Student: The target is a bacterial ACT domain-containing protein.

Target sequence: MPKTTQLTLTLESKPGVLAKISQALAGAGVNITAICAAETAGRGKIRMVVSDPARAKEALTAAKLRCGEEPALMVTLEDRPGALARVAEKLAAAKINIKCAYATTGGMGGSTTVVLSVSNVDKAASVLGV

Starting nanobody sequence: QVQLQESGGGLVQAGGSLRLSCAASGRTISDYDMGWYRQAPGKERELVATIDDKGIPNYADSVRGRFTIARDNAKNTVYLQMNSLNPEDTAVYYCNAEGEGGGWEPPSMYWGQGTQVTVSS

Predicted starting complex, target first:
């Protein structure tokens, strides 16, 4: 499942914003598979992968939040040293920039799931053989 | 390097409208997240509205429903339409451009010099 839809939000960074997003998604029965939230100058940037992007967008809109969509890669790696480095080396050799990388658990197994926001998703998927 | 210049500020009666413009030069804004901030005397600068590089806007609660942010990448300009103004909207309004840094570079932040908006009762 290498290519996935990443939801993006750019909004005011203040207490309670992430809770509002999480509650809206939970109320719609949408799980957050992976999330990254960063802040610069009071501007919050949130990237996330969710179980149902269409339902998530509806729930966020009902909460008066607007989000965008962009493709990203969701890569499952062996949970051992060097796994991410090999992926990063392949993308670097192909001159593909990694804008953001964030990890989550792969469940009960010995693997790690990483979401990669990259400059060229189709080329990245081809380079990585996924 | 991006240079930003705001215009369209001024004095307006409560209930009135103003449209702010932010003209960018040096680089196209198509890849930048744009925003409007404001700072009233004695207060911290606060984010008013954002519009990302895909045209998705978001607003502070205090202005939602009254203000509209828009971008015109062909004219390299961002707008803030301000309706139903009240005296609490009085502030210097600043345009901001934020480029996402590469994997090894921090994001670039550019600010305009600001335009005064004064709302009288």
């Amino acid at each position: 499942m290498p290519k996935t839809t990443q939801l993006t939000l750019t909004l005011e960074s203040k207490p309670g914003v992430l809770a509002k997003i999480s509650q809206a998604l939970a109320g719609a029965g949408v799980n957050i598979t992976a999330i990254c939230a960063a802040e610069t100058a009071g501007r919050g940037k949130i990237r996330m992968v969710v179980s149902d992007p269409a339902r998530a967008k509806e729930a966020l809109t009902a909460a008066k939040l607007r989000c965008g969509e962009e493709p990203a890669l969701m890569v499952t790696l062996e949970d051992r040293p060097g796994a991410l480095a090999r992926v990063a080396e392949k993308l670097a050799a192909a001159k593909i920039n990694i804008k953001c990388a964030y990890a989550t658990t792969g469940g009960m197994g010995g693997s790690t799931t990483v979401v990669l926001s990259v400059s060229n998703v189709d080329k990245a998927a081809s380079v990585l053989g996924v | 390097q991006v240079q930003l210049q705001e215009s369209g500020g001024g004095l307006v009666q409560a209930g009135g409208s103003l449209r702010l413009s932010c003209a960018a030069s040096g680089r196209t804004i198509s890849d930048y997240d744009m925003g409007w901030y404001r700072q009233a005397p004695g207060k911290e600068r606060e984010l008013v509205a954002t519009i990302d590089d895909k045209g998705i806007p978001n607003y502070a609660d205090s202005v939602r429903g009254r203000f509209t942010i828009a971008r015109d990448n062909a004219k390299n300009t961002v707008y803030l339409q301000m309706n139903s103004l009240n005296p609490e909207d009085t502030a210097v309004y600043y345009c901001n451009a934020e480029g996402e840094g590469g994997g090894w570079e921090p994001p670039s932040m550019y600010w305009g010099q600001g335009t005064q908006v004064t709302v009288s009762s």

Tutor: All structures and effects on binding discussed here are computed predictions, not laboratory measurements.

Student: Numbering each chain sequentially, is the binder's Asn58Tyr variant worse at binding than the starting design, our first reference?

Tutor: Yes, it is predicted to be worse. Neither design has a reliable placement on the target, so contacts cannot explain the difference. Asn58 stays.

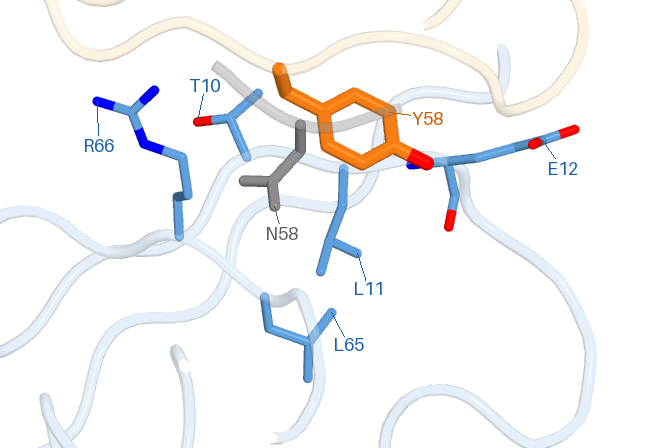
Asn58Tyr beside target Thr10, Leu11 and Arg66, with the old side chain gray, the new one orange and target residues blue. In every panel, a dashed line is a polar contact in that particular model; the text follows the consensus of the predictions, so the two can differ.

Student: After Thr50Ile, does binding go down?

Tutor: No, predicted binding goes up sharply. The binder now settles into a defined position, with Ile50 in its CDR2 loop against target Thr10, Leu11 and Arg43. A larger, nonpolar side chain probably fits the carbon-rich parts of these strand residues better. This variant becomes the reference.

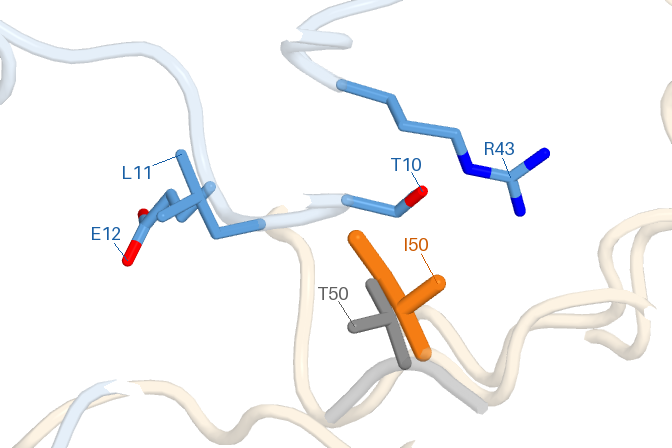
Thr50Ile with target Thr10, Leu11, Glu12 and Arg43.

Student: Is the Gly35Gln variant a stronger binder?

Tutor: No, it is predicted to be much weaker. Gly35 in CDR1 just grazes target Arg43, and with glutamine the binder has no dependable placement. There may be no room for a long side chain, so glycine stays.

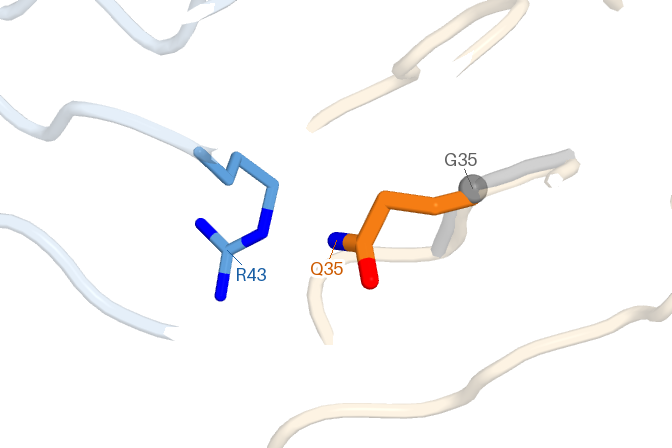
Gly35Gln with target Arg43.

Student: True or false: with Met109Glu, the binder no longer binds as well as the reference.

Tutor: False; it is expected to bind about as well. Met109 in CDR3 rests against target Thr40 and Ala41, whereas glutamate only brushes Ala41. That packing seems to contribute little. The reference keeps methionine.

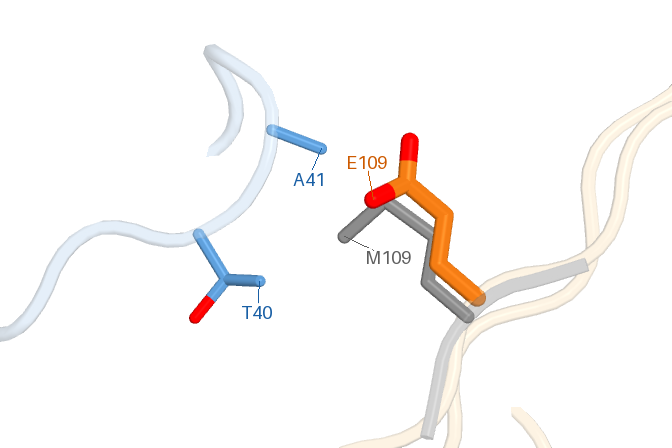
Met109Glu with target Thr40 and Ala41.

Student: Is Pro57Leu worse at binding than the reference?

Tutor: Yes, far worse in the prediction. Pro57 in CDR2 lies against target Arg66, and with leucine no convincing complex emerges. Proline's rigid ring may hold the loop in shape, and it is retained.

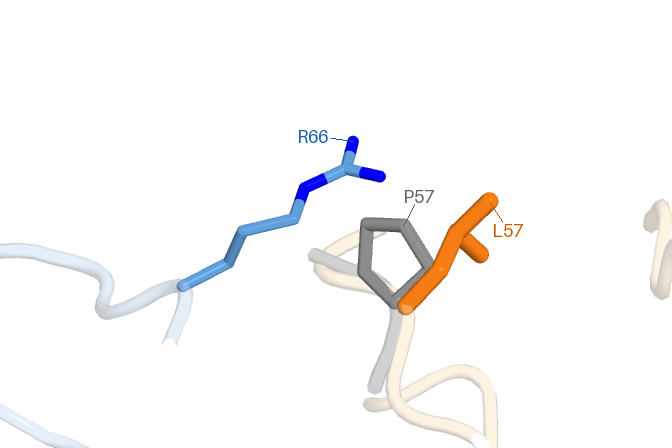
Pro57Leu with target Arg66.

Student: Does binding drop after Glu98Val + Gly99Leu?

Tutor: No, modelled binding rises, and both CDR3 substitutions are carried forward. Glu98 has a hydrogen bond to target Thr40 and a salt bridge to Arg43, while Val98 simply packs against Arg43. Binder Met109 also loses its contact with Thr40, and position 99 has no consistent contact either way. Burying glutamate may cost more than its bonds repay, or leucine may steady the loop, but their effects cannot be separated.

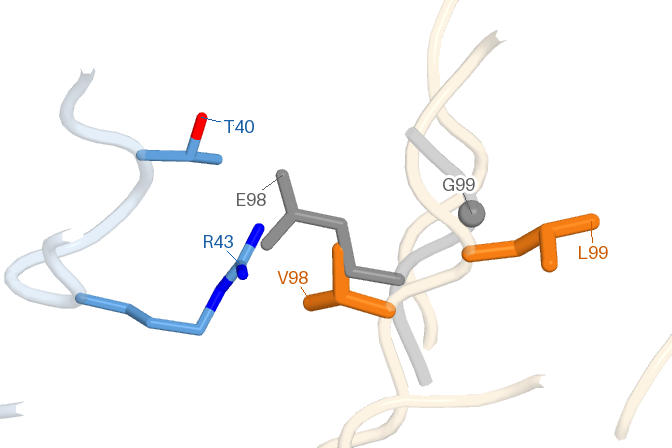
Glu98Val + Gly99Leu with target Thr40 and Arg43.

Student: Does Ile56Leu make a stronger binder?

Tutor: No, a weaker one is predicted. Ile56 in CDR2 touches target Arg66 and Cys67, but leucine keeps only Cys67. The two side chains are the same size, so isoleucine's branch near the backbone probably fits better. Ile56 stays.

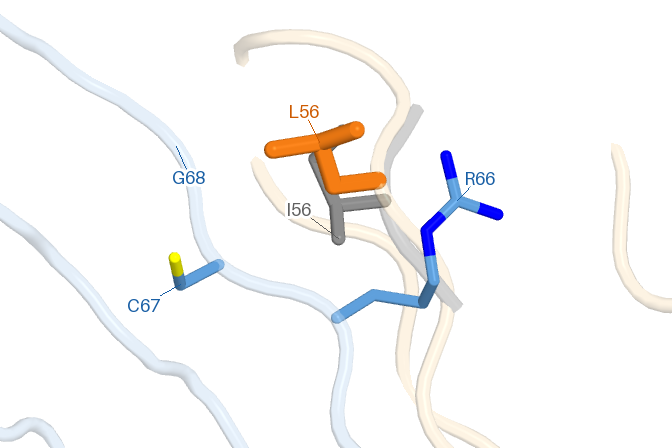
Ile56Leu with target Arg66, Cys67 and Gly68.

Student: True or false: Asp33His + Asp52Leu binds less well than the reference.

Tutor: True, predicted binding is far poorer, and the pair is dropped. Asp33 in CDR1 touches target Thr10 and forms a salt bridge with Lys45, while Asp52 in CDR2 only skims Thr10. The variant cannot be placed reliably. Losing the charge pair is a plausible cause, though either substitution could be responsible.

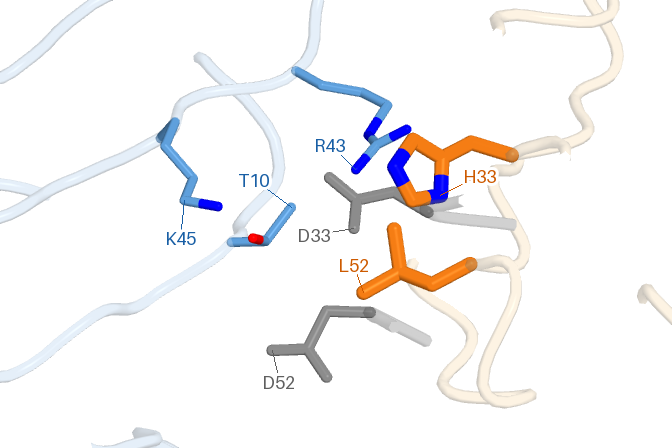
Asp33His + Asp52Leu with target Thr10, Arg43 and Lys45.

Student: Is the Asp33Asn + Asn58His variant worse at binding?

Tutor: Yes, it is computed to be much worse, with no settled placement, so the reference stands. Asparagine at 33 keeps aspartate's shape but lacks the charge that pairs with target Lys45. In CDR2, Asn58 hydrogen-bonds to the backbone of target Thr10 and Arg66 and nestles against Leu11 and Arg66, an arrangement histidine may not reproduce. Either loss could matter.

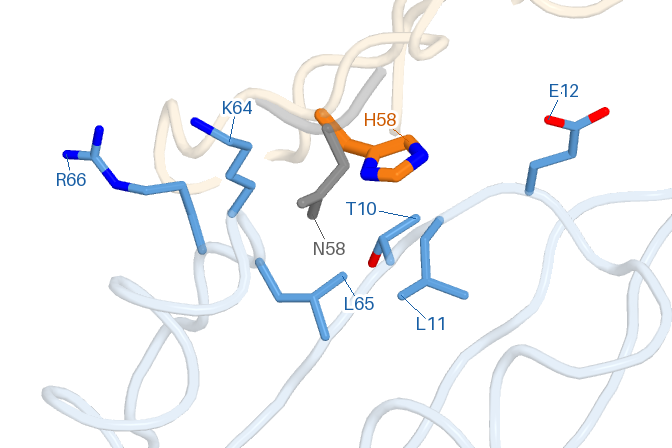
Asn58His with target Thr10, Leu11, Leu65 and Arg66.

Student: After Lys54Leu + Glu105Met, does binding go down?

Tutor: No, it is predicted to go up, making this the new reference. In CDR2, Lys54's salt bridge with target Glu70 gives way to leucine packing against Gly68 and Glu70. Position 105 in CDR3 makes no lasting contact before or after. The new packing may explain the gain, but a contribution from methionine cannot be excluded.

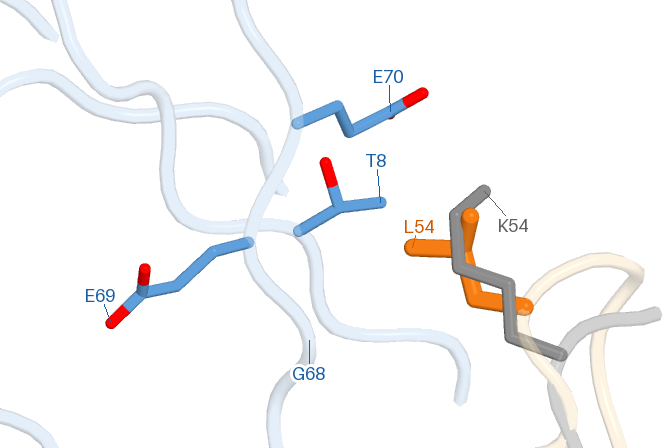
Lys54Leu with target Thr8, Gly68, Glu69 and Glu70.

Student: Is the Asp53Tyr variant a stronger binder?

Tutor: Yes, stronger in the prediction. Asp53 in CDR2 has no regular partner, whereas tyrosine hydrogen-bonds to target Arg47 and Glu70 and leans on Glu70. Binder Leu54 also gains contact with target Thr8. The ring probably supplies reach and packing surface, while its hydroxyl can both donate and accept hydrogen bonds. Tyr53 joins the reference.

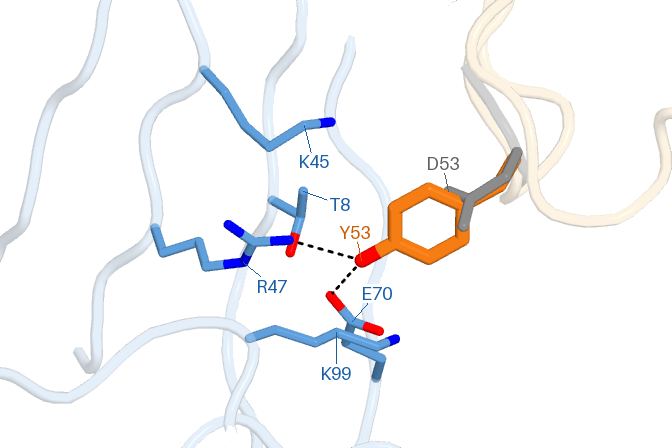
Asp53Tyr with target Thr8, Arg47 and Glu70.

Student: True or false: with Asp33Leu + Pro57Arg, binding falls short of the reference.

Tutor: True, modelled binding falls far short, and neither is kept. Leu33 touches target Thr10 and Arg43 but loses aspartate's salt bridge to Lys45 and backbone hydrogen bond to Arg43. Arg57, like proline in this reference, only grazes target Arg66. New contacts appear elsewhere, but binder Tyr53 loses its bond to Arg47, and Leu54 and Asn58 lose some packing. This suggests a shifted interface, which either substitution might cause.

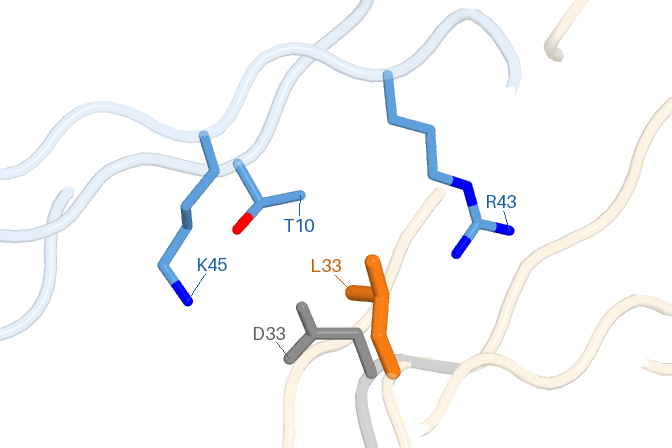
Asp33Leu with target Thr10, Arg43 and Lys45.

Student: Is Val98Asp + Pro107Thr worse at binding than the reference?

Tutor: Yes, it is predicted to be far worse, and is set aside. Asp98 still lies against target Arg43, but Thr107 in CDR3 loses proline's contact with target Thr40. Binder Tyr37 and Tyr53 lose hydrogen bonds to Arg43 and Arg47 respectively, although bonds form to target Lys64 and Lys99. A partly buried charge or a looser loop could be the cause.

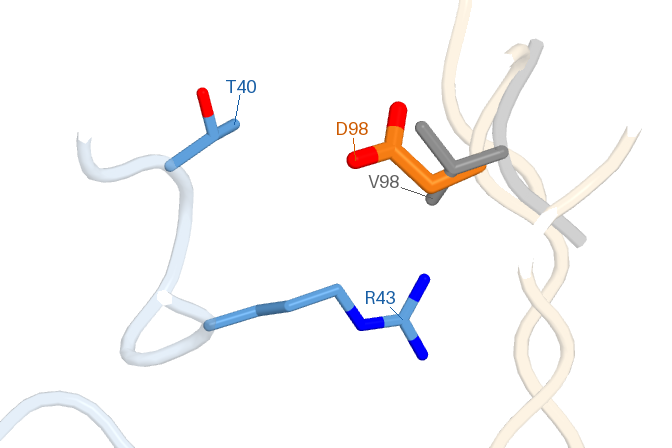
Val98Asp with target Thr40 and Arg43.

Student: Does binding decline after Tyr53Asp + Trp104Ile?

Tutor: Yes, expected binding declines, so the reference is unchanged. Asp53 gives up the bonds to target Arg47 and Glu70, and binder Leu54 leaves Thr8. In CDR3, Ile104 lacks tryptophan's contact with target Ile98. The earlier single substitution favors tyrosine at 53, so this result does not show how much Trp104 matters.

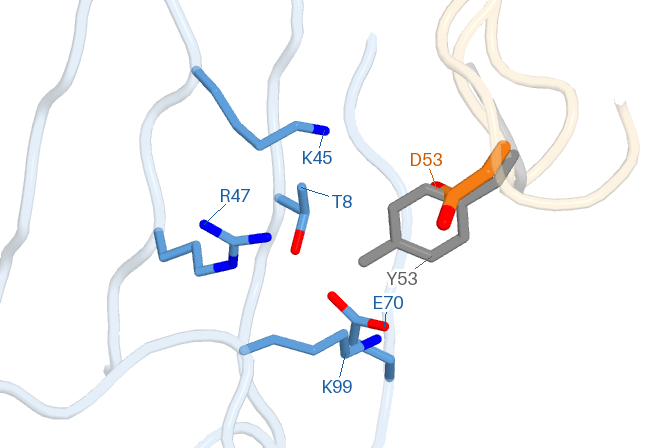
Tyr53Asp with target Thr8, Arg47 and Glu70.

Student: Is Met34Val + Ile56Val a stronger binder?

Tutor: No, it is predicted to bind about as well. Position 34 in CDR1 loses a faint contact with target Arg43. Val56 keeps target Arg66 and Cys67 but not Gly68, and binder Ile50 loses target Leu11. Valine branches like isoleucine, which may be why it seems better tolerated at 56 than leucine. Neither substitution is adopted.

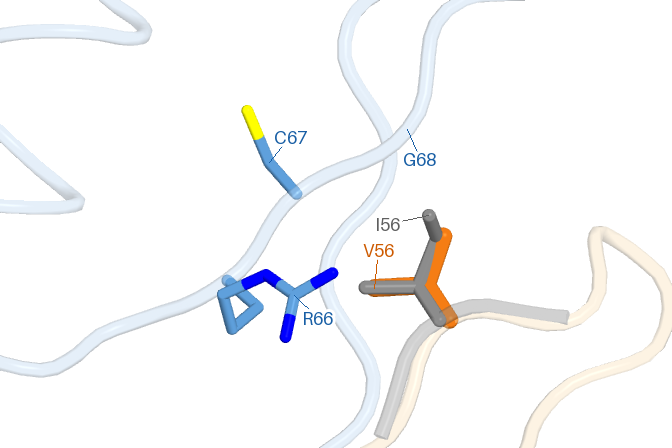
Ile56Val with target Arg66, Cys67 and Gly68.

Student: True or false: with Asp52Thr + Asn58Leu, the binder no longer binds as well.

Tutor: True, predicted binding is much weaker, with no trustworthy placement, and the pair is discarded. Asp52 only brushes target Thr8, Thr10 and Lys45. Leucine's side chain cannot replace Asn58's hydrogen bonds to the backbone of target Thr10 and Arg66. That looks the likelier cause, though Asp52 could help shape CDR2.

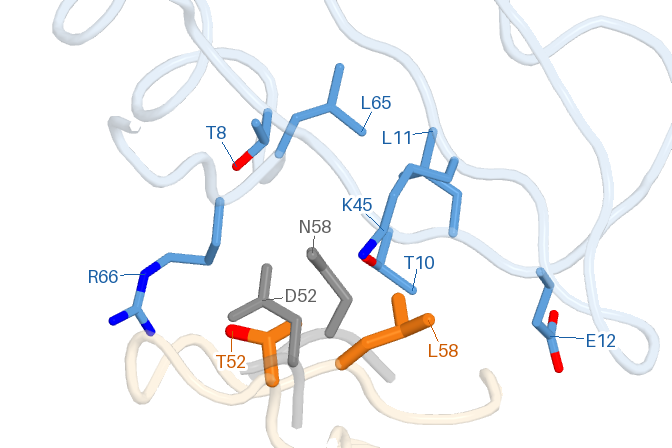
Asp52Thr + Asn58Leu with target Thr8, Thr10, Lys45 and Arg66.

Student: Which design is best overall?

Tutor: The one carrying Thr50Ile + Asp53Tyr + Lys54Leu + Glu98Val + Gly99Leu + Glu105Met. It is predicted to bind far better than the start, with a confidently modelled interface.

Final sequence: QVQLQESGGGLVQAGGSLRLSCAASGRTISDYDMGWYRQAPGKERELVAIIDYLGIPNYADSVRGRFTIARDNAKNTVYLQMNSLNPEDTAVYYCNAVLEGGGWMPPSMYWGQGTQVTVSS

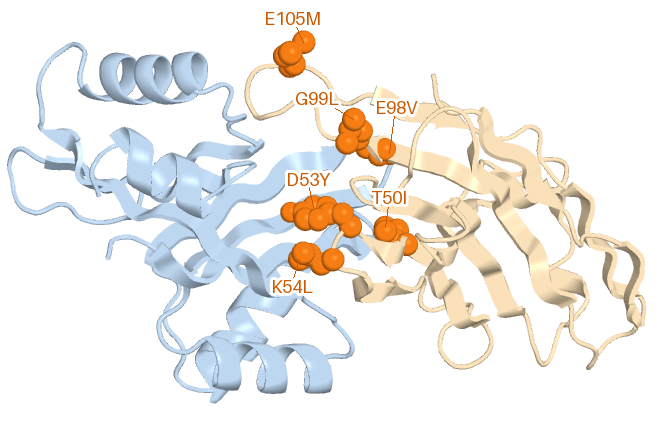
The final complex, with the target pale blue, the binder pale orange and side chains that differ from the start as orange spheres.

Student: What does this target want from a binder?

Tutor: The predictions favor close packing by CDR2, supported by well-placed polar groups. The clearest gains come from nonpolar isoleucine at binder position 50, against target Thr10, Leu11 and Arg43, and tyrosine at 53, bridging target Arg47 and Glu70. Single substitutions also support keeping tiny Gly35, rigid Pro57 and beta-branched Ile56.

Paired substitutions give less certain advice. They favor an acid at 33 facing target Lys45, asparagine at 58 for the target's backbone, and nonpolar residues at 54 and 98, even at the expense of salt bridges.

The predictions argue against glutamine at 35 and leucine at 56 or 57, and every variant that replaces Asp33, Asp52 or Asn58 fares worse. They also caution against adding an acid at 98 merely because target Arg43 is close by.